Student: The target is a bacterial aspartyl-tRNA amidotransferase, possibly just one domain of it: MTLYQKIQDDMKTAMKEKNVETLSVLRLLWASLKNKAIDLKKELEDAEVISIIKSDAKKIEDALESFVAGERADLADKAKSELVILKKYLPAEMSDEDLESAVRKVLDELGQGNISGMGQAMGAVMEELRDQVDGKRVKVMIERLLKK

The starting design is an 86-residue minibinder: DEERFERELLNFILEILEEAREFVEEMTEEVFLSSADGDDDDDEEFLRIIQAFQDAYRALQRFFARFYREIMEDFRERERRRRRRR

A model of the two together, with the target as the first chain:
């Protein structure tokens, strides 16, 4: 069963169970997937579905950061809920332990310890890990390791 | 009180944006259910309209979130200055 078919099945399940929150997220995702399938004139491969989900998740994450900083907890909570639902369809991310080890290794190779190096550190780590982990998570880990 | 008015206007616009999302979700569900009979030709134009709304929704959501953050940062700075004067 393809990931596209799983999303369609989960949408039908959410309708039957009246799971309004999941249905709201999957309606928009399904429309994006269907449009992409029409544009490509083929059934979507799992990698194409994952790419679309990651793109949507990134947009929501950017808004989430600003909602938190703007003290809009109501909008932030809604964004968090959407992210939880979308991320269920993505491959498992690195554990925090594995992420810390990978980031330490890259930072040790750079030999840097100051904040002015954040852009360089982000670039190097993301080049090594780019499809395995979310960039926001990497930024937090770099800040944590450089601060202490 | 222009700063308060700006915040209320942005809240109102964000609420309208969320209502528009609900409308788009209803259209999407109708397209999803109709696609079960395998005739998608008429649905293609609706799906493109739905995609355009989604792209605009996400772009505006991010824009207003950033702008709201800036308003709140300005408000906090002014509050700190008022408290230091006392």

How does it sit?

Tutor: Two binder helices lie against a mostly helical surface. The first meets the target around M15, R27 and W30, while the second runs from the target's I38 to its R72. Both the complexes and the binding outcomes we discuss are computed, not measured. Each variant is compared with the incumbent, the best design so far, and all edits are to the binder.

Student: V31 rests on target W30. Does V31L improve predicted binding?

Tutor: It appears not; little changes. Leucine touches the same ring, so its extra carbon seems to add nothing. We keep valine.

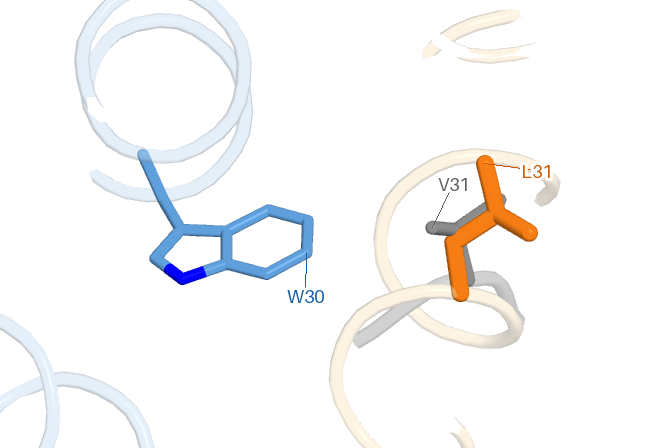
V31L beside target W30, with the old side chain gray, the new one orange and target residues blue. These views use one predicted model apiece and draw its polar contacts as dashes; the discussion ignores those that don't recur across predictions.

Student: Q51 touches target N35, and A65 touches target A63 and F67. Is Q51H with A65H beneficial, detrimental or neutral?

Tutor: Detrimental in the prediction, with no reliable pose. Histidine may be too bulky for alanine's place, but either edit could be responsible.

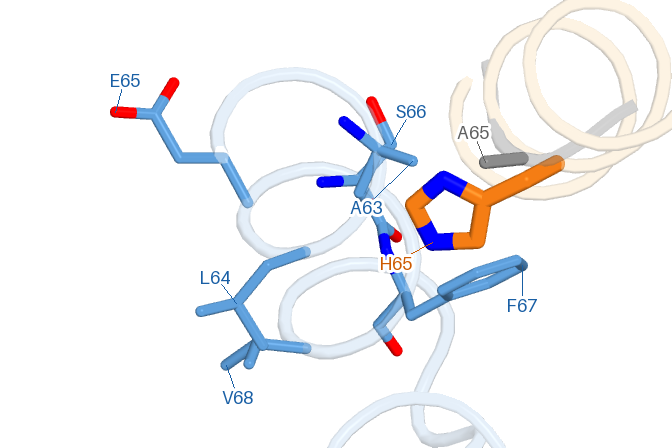
A65H, laid onto the earlier design's pose, near target A63, S66 and F67.

Student: R21 hydrogen-bonds to target S24, lies on L28 and pairs with E82, though near the positive K78. Does R21E strengthen binding?

Tutor: No, predicted binding weakens and the placement becomes uncertain. Reversing the charge probably turns attraction to target E82 into repulsion.

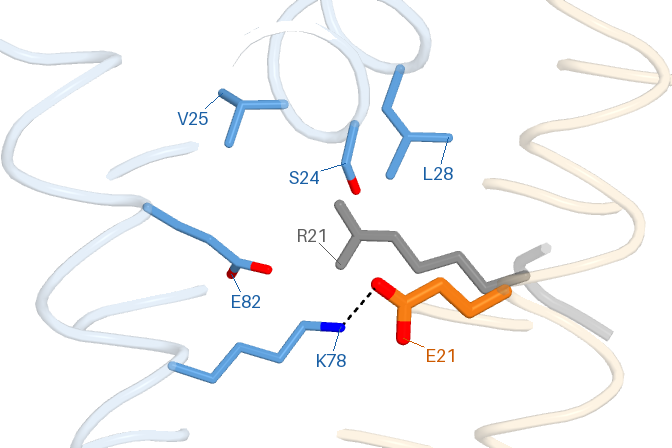
R21E with target S24, L28, K78 and E82.

Student: Q61 meets target A63, and R69 meets target A69. Is Q61L with R69V bad news?

Tutor: Yes, the model does worse and finds no convincing arrangement. These partly polar surroundings may favor long polar side chains, though the edits cannot be separated.

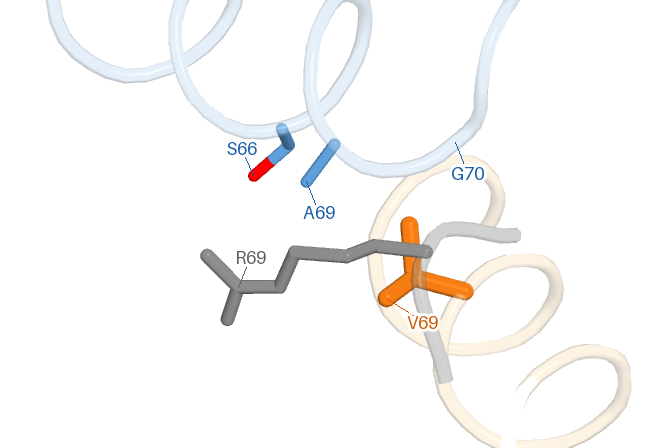
R69V near target S66, A69 and G70.

Student: R58 lies against target K59 and I60. Does R58E help?

Tutor: It appears not; predicted binding worsens, without a dependable pose. Despite the neighboring lysine, glutamate may be repelled by the target's D62 and E82.

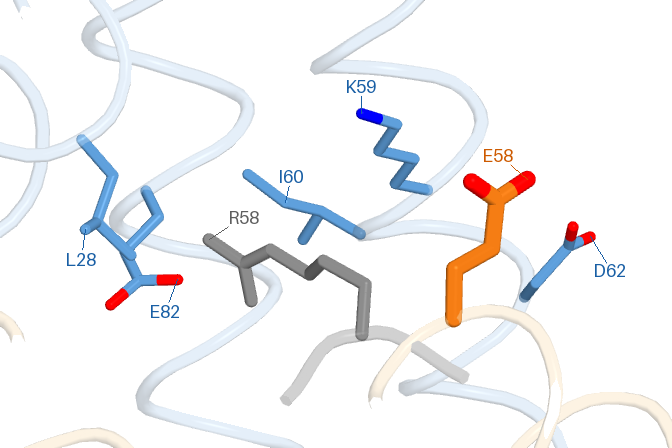
R58E among target K59, I60, D62 and E82.

Student: S35 grazes target W30. L47 contacts target K34 and I38, with a backbone hydrogen bond to N35. How would you label S35L with L47F?

Tutor: Detrimental, as computed. The binder has no well-defined position. Both edits add bulk, so either might crowd this patch.

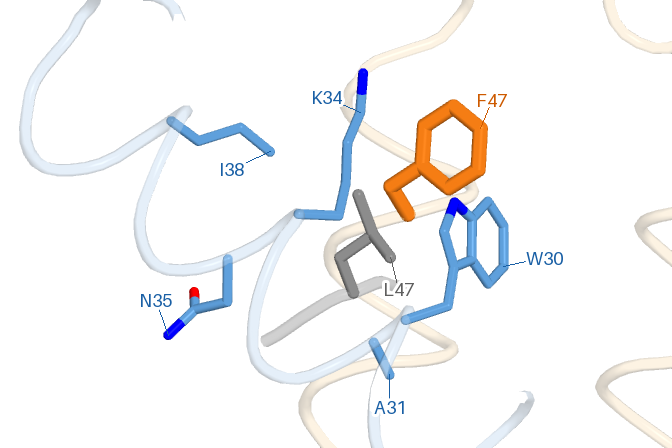
L47F near target W30, K34, N35 and I38.

Student: T28 nestles among target R27, W30 and A31. Does T28W bind more strongly?

Tutor: No, binding is predicted to weaken, and no trustworthy pose emerges. Tryptophan is probably too large for this enclosed spot.

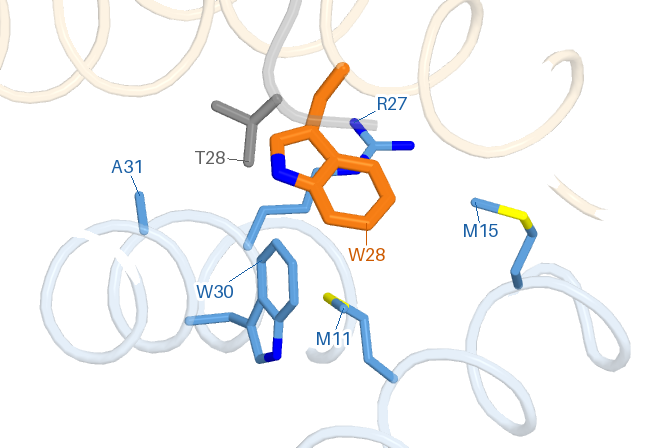
T28W with target R27, W30 and A31.

Student: E25 hydrogen-bonds to target S24, pairs with R27 and touches L28, while A36 has no steady partner. Is E25G with A36E bad news?

Tutor: No, predicted binding improves greatly, making this the incumbent. G25 only brushes the target, but E36 forms a salt bridge with target K12, and binder E22 picks up target R27. The added charge pair, a roomier fit at 25, or both could explain the gain.

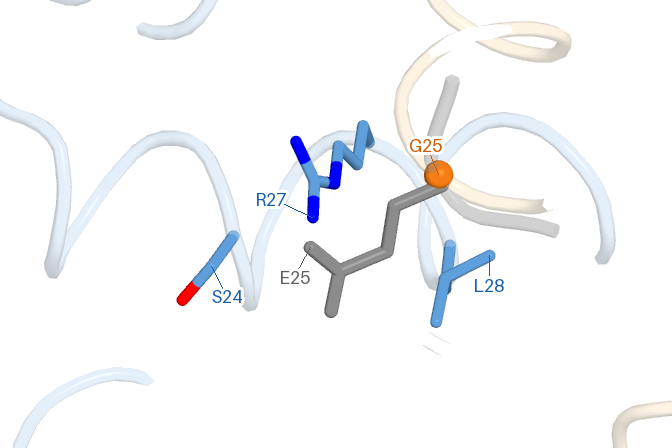
E25G beside target S24, R27 and L28.

Student: Now G25 skims target R27 and L28, and Q51 hydrogen-bonds to target S32. Is G25D with Q51S an improvement?

Tutor: It appears not; predicted binding is far worse, with no settled pose. Aspartate may crowd the helix contact, or serine may be too short to reach target S32.

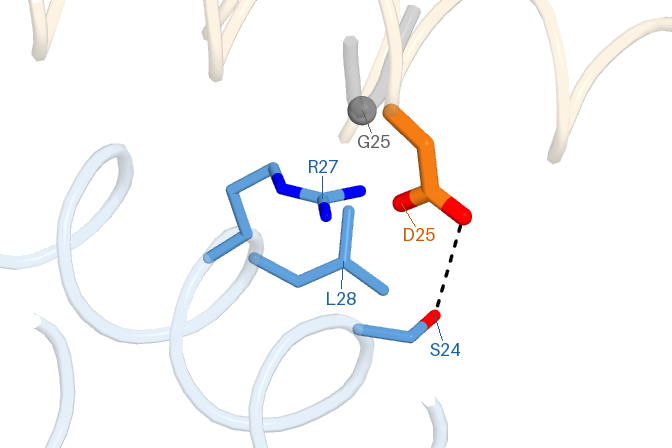
G25D beside target S24, R27 and L28.

Student: L47 now lies against target W30, A31 and K34. Which label fits L47N?

Tutor: Strongly detrimental, by prediction. Asparagine touches only target I38, and binder Q51 loses target S32. A shorter polar group probably cannot replace leucine's nonpolar packing.

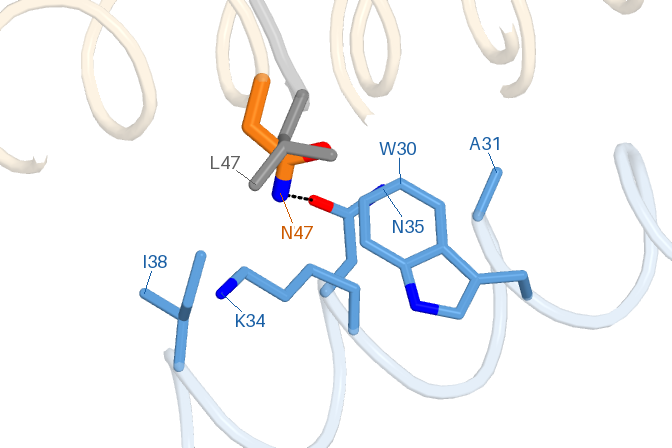
L47N among target W30, A31, K34 and I38.

Student: Q51 has that hydrogen bond to target S32. Does Q51K beat the incumbent?

Tutor: No, modelled binding weakens. Lysine rests on target N35 instead. With this edit alone, we can infer that glutamine's neutral amide suits the site.

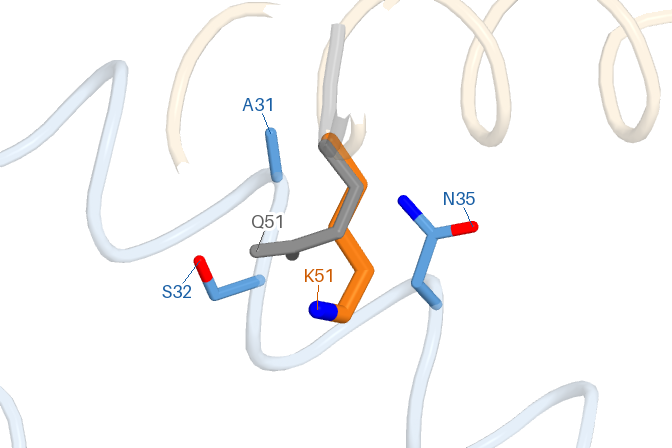
Q51K near target S32 and N35.

Student: E29 lies along target M15 and L23 and forms a salt bridge with R27. Is E29Q bad news?

Tutor: Yes, the prediction worsens. Glutamine keeps the M15 and L23 contacts but offers target R27 only a hydrogen bond. Since the shapes are so similar, the charge likely matters.

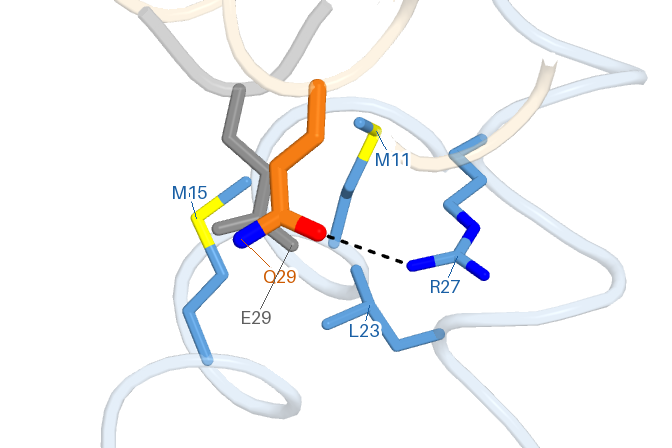
E29Q with target M15, L23 and R27.

Student: Q54 touches target L28 and hydrogen-bonds to its backbone and to S32. D55 has no lasting contact. Does Q54I with D55N improve the binder?

Tutor: It appears so; predicted binding strengthens, and both edits carry forward. I54 gives up the hydrogen bonds but stays on target L28, while N55 still has no steady partner. Nonpolar packing may pay off here, although removing the negative charge could also contribute.

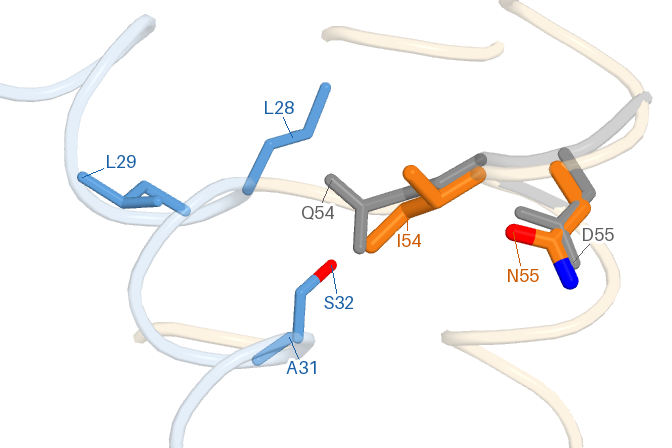
Q54I and D55N near target L28, A31 and S32.

Student: F32 contacts target Q8, M11, K12, M15 and W30. Is F32S beneficial, detrimental or neutral?

Tutor: Severely detrimental in the model, leaving no credible pose. Serine cannot fill the ring's space, which suggests F32 is a hydrophobic anchor.

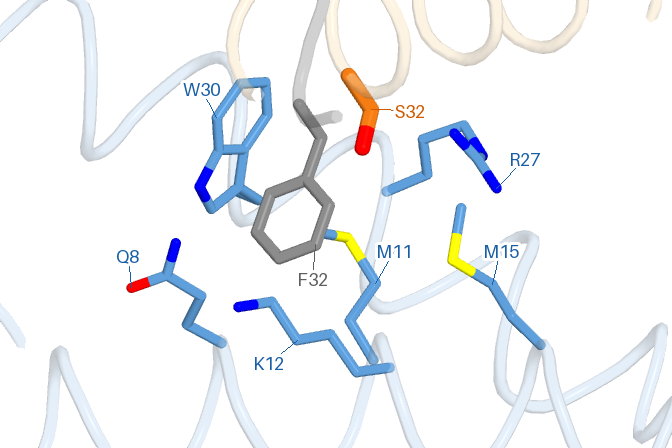
F32S among target Q8, M11, K12, M15 and W30.

Student: R21 engages the backbone of target S24, along with L28 and E82. A65 still sits on target A63 and F67. Does R21K with A65L strengthen binding?

Tutor: No, predicted binding falls sharply. Lysine keeps target L28 and E82 but loses the S24 hydrogen bond, and leucine adds target S66. The lost bond or extra bulk at 65 could be to blame.

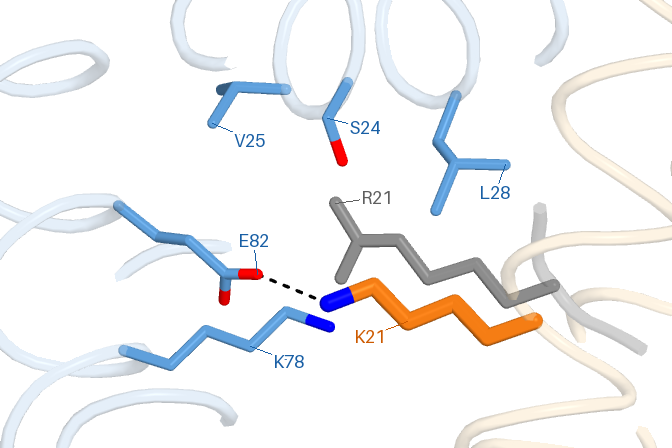
R21K with target S24, L28 and E82.

Student: G25 just reaches target R27. R58 touches target K59 and I60 and now pairs with E82. Is G25L with R58N bad news?

Tutor: Yes, very bad for predicted binding. L25 meets target R27 and L28, but binder R21 loses its hold on target S24 and L28. N58 retains only target K59. Crowding at 25 and the missing salt bridge at 58 are both plausible causes.

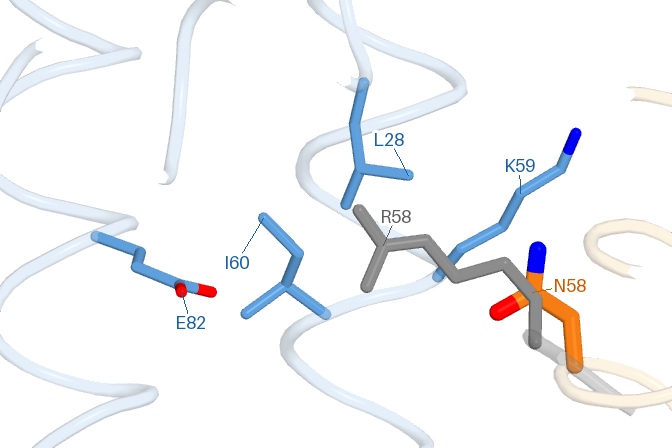
R58N near target K59, I60 and E82.

Student: L14 makes only glancing contact with target F67 and L75. Does L14F help?

Tutor: It appears so; computed binding improves, and this becomes the incumbent. Phenylalanine settles against both residues, probably filling a hydrophobic gap that leucine left open.

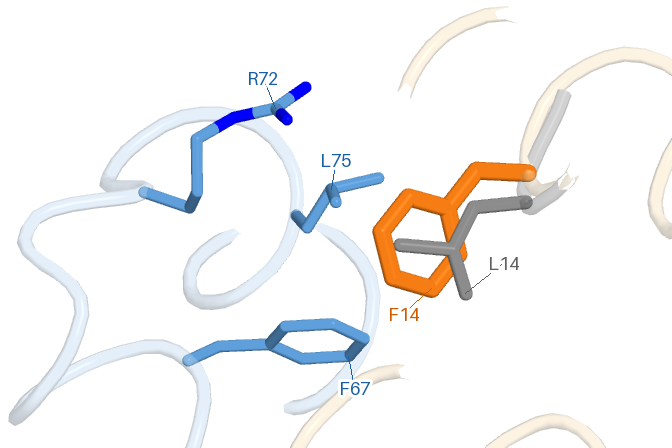
L14F beside target F67, R72 and L75.

Student: F64 has no consistent target contact. What label does F64L get?

Tutor: Neutral, as predicted, so F64 stays. Leucine makes no steady contact either. Binder R62 gains a salt bridge with target D62, without evident benefit.

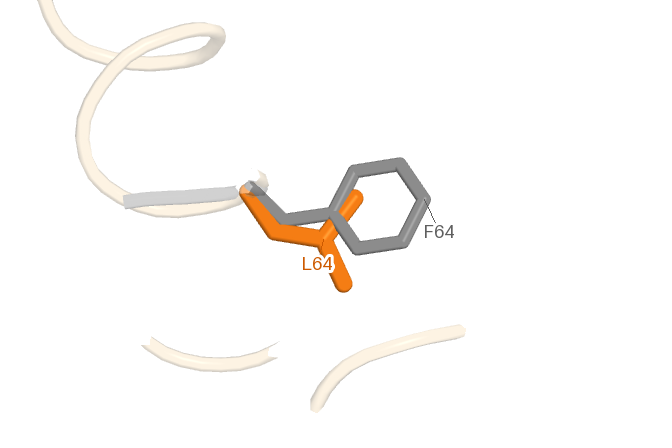
F64L, with no target residue close enough to be drawn.

Student: Which design is best overall?

Tutor: The one carrying L14F, E25G, A36E, Q54I and D55N: DEERFERELLNFIFEILEEAREFVGEMTEEVFLSSEDGDDDDDEEFLRIIQAFINAYRALQRFFARFYREIMEDFRERERRRRRRR

It is predicted to bind far better than the starting design, with a confidently modelled interface.

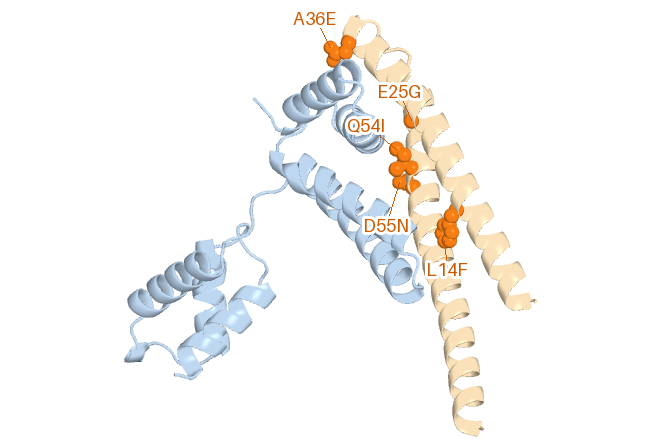
The final complex, with the target pale blue, the binder pale orange and side chains that differ from the start as orange spheres.

Student: So what does this target want from a binder?

Tutor: The predictions favor nonpolar side chains sized to their sites: F32 among target M11, M15 and W30, F14 against target F67 and L75, and L47 beside target K34. They also favor matched polar partners: E29 for target R27, arginines at 21 and 58 near target E82, and Q51 for target S32.

G25, E36 facing target K12, and I54 on target L28 belong to the favored design too, though each arrived alongside another edit.

The predictions argue against reversing either arginine's charge, neutralizing E29, putting small polar residues at 32 or 47, or placing tryptophan at 28. Added bulk at 25 and 65 is also suspect, on evidence from paired edits only.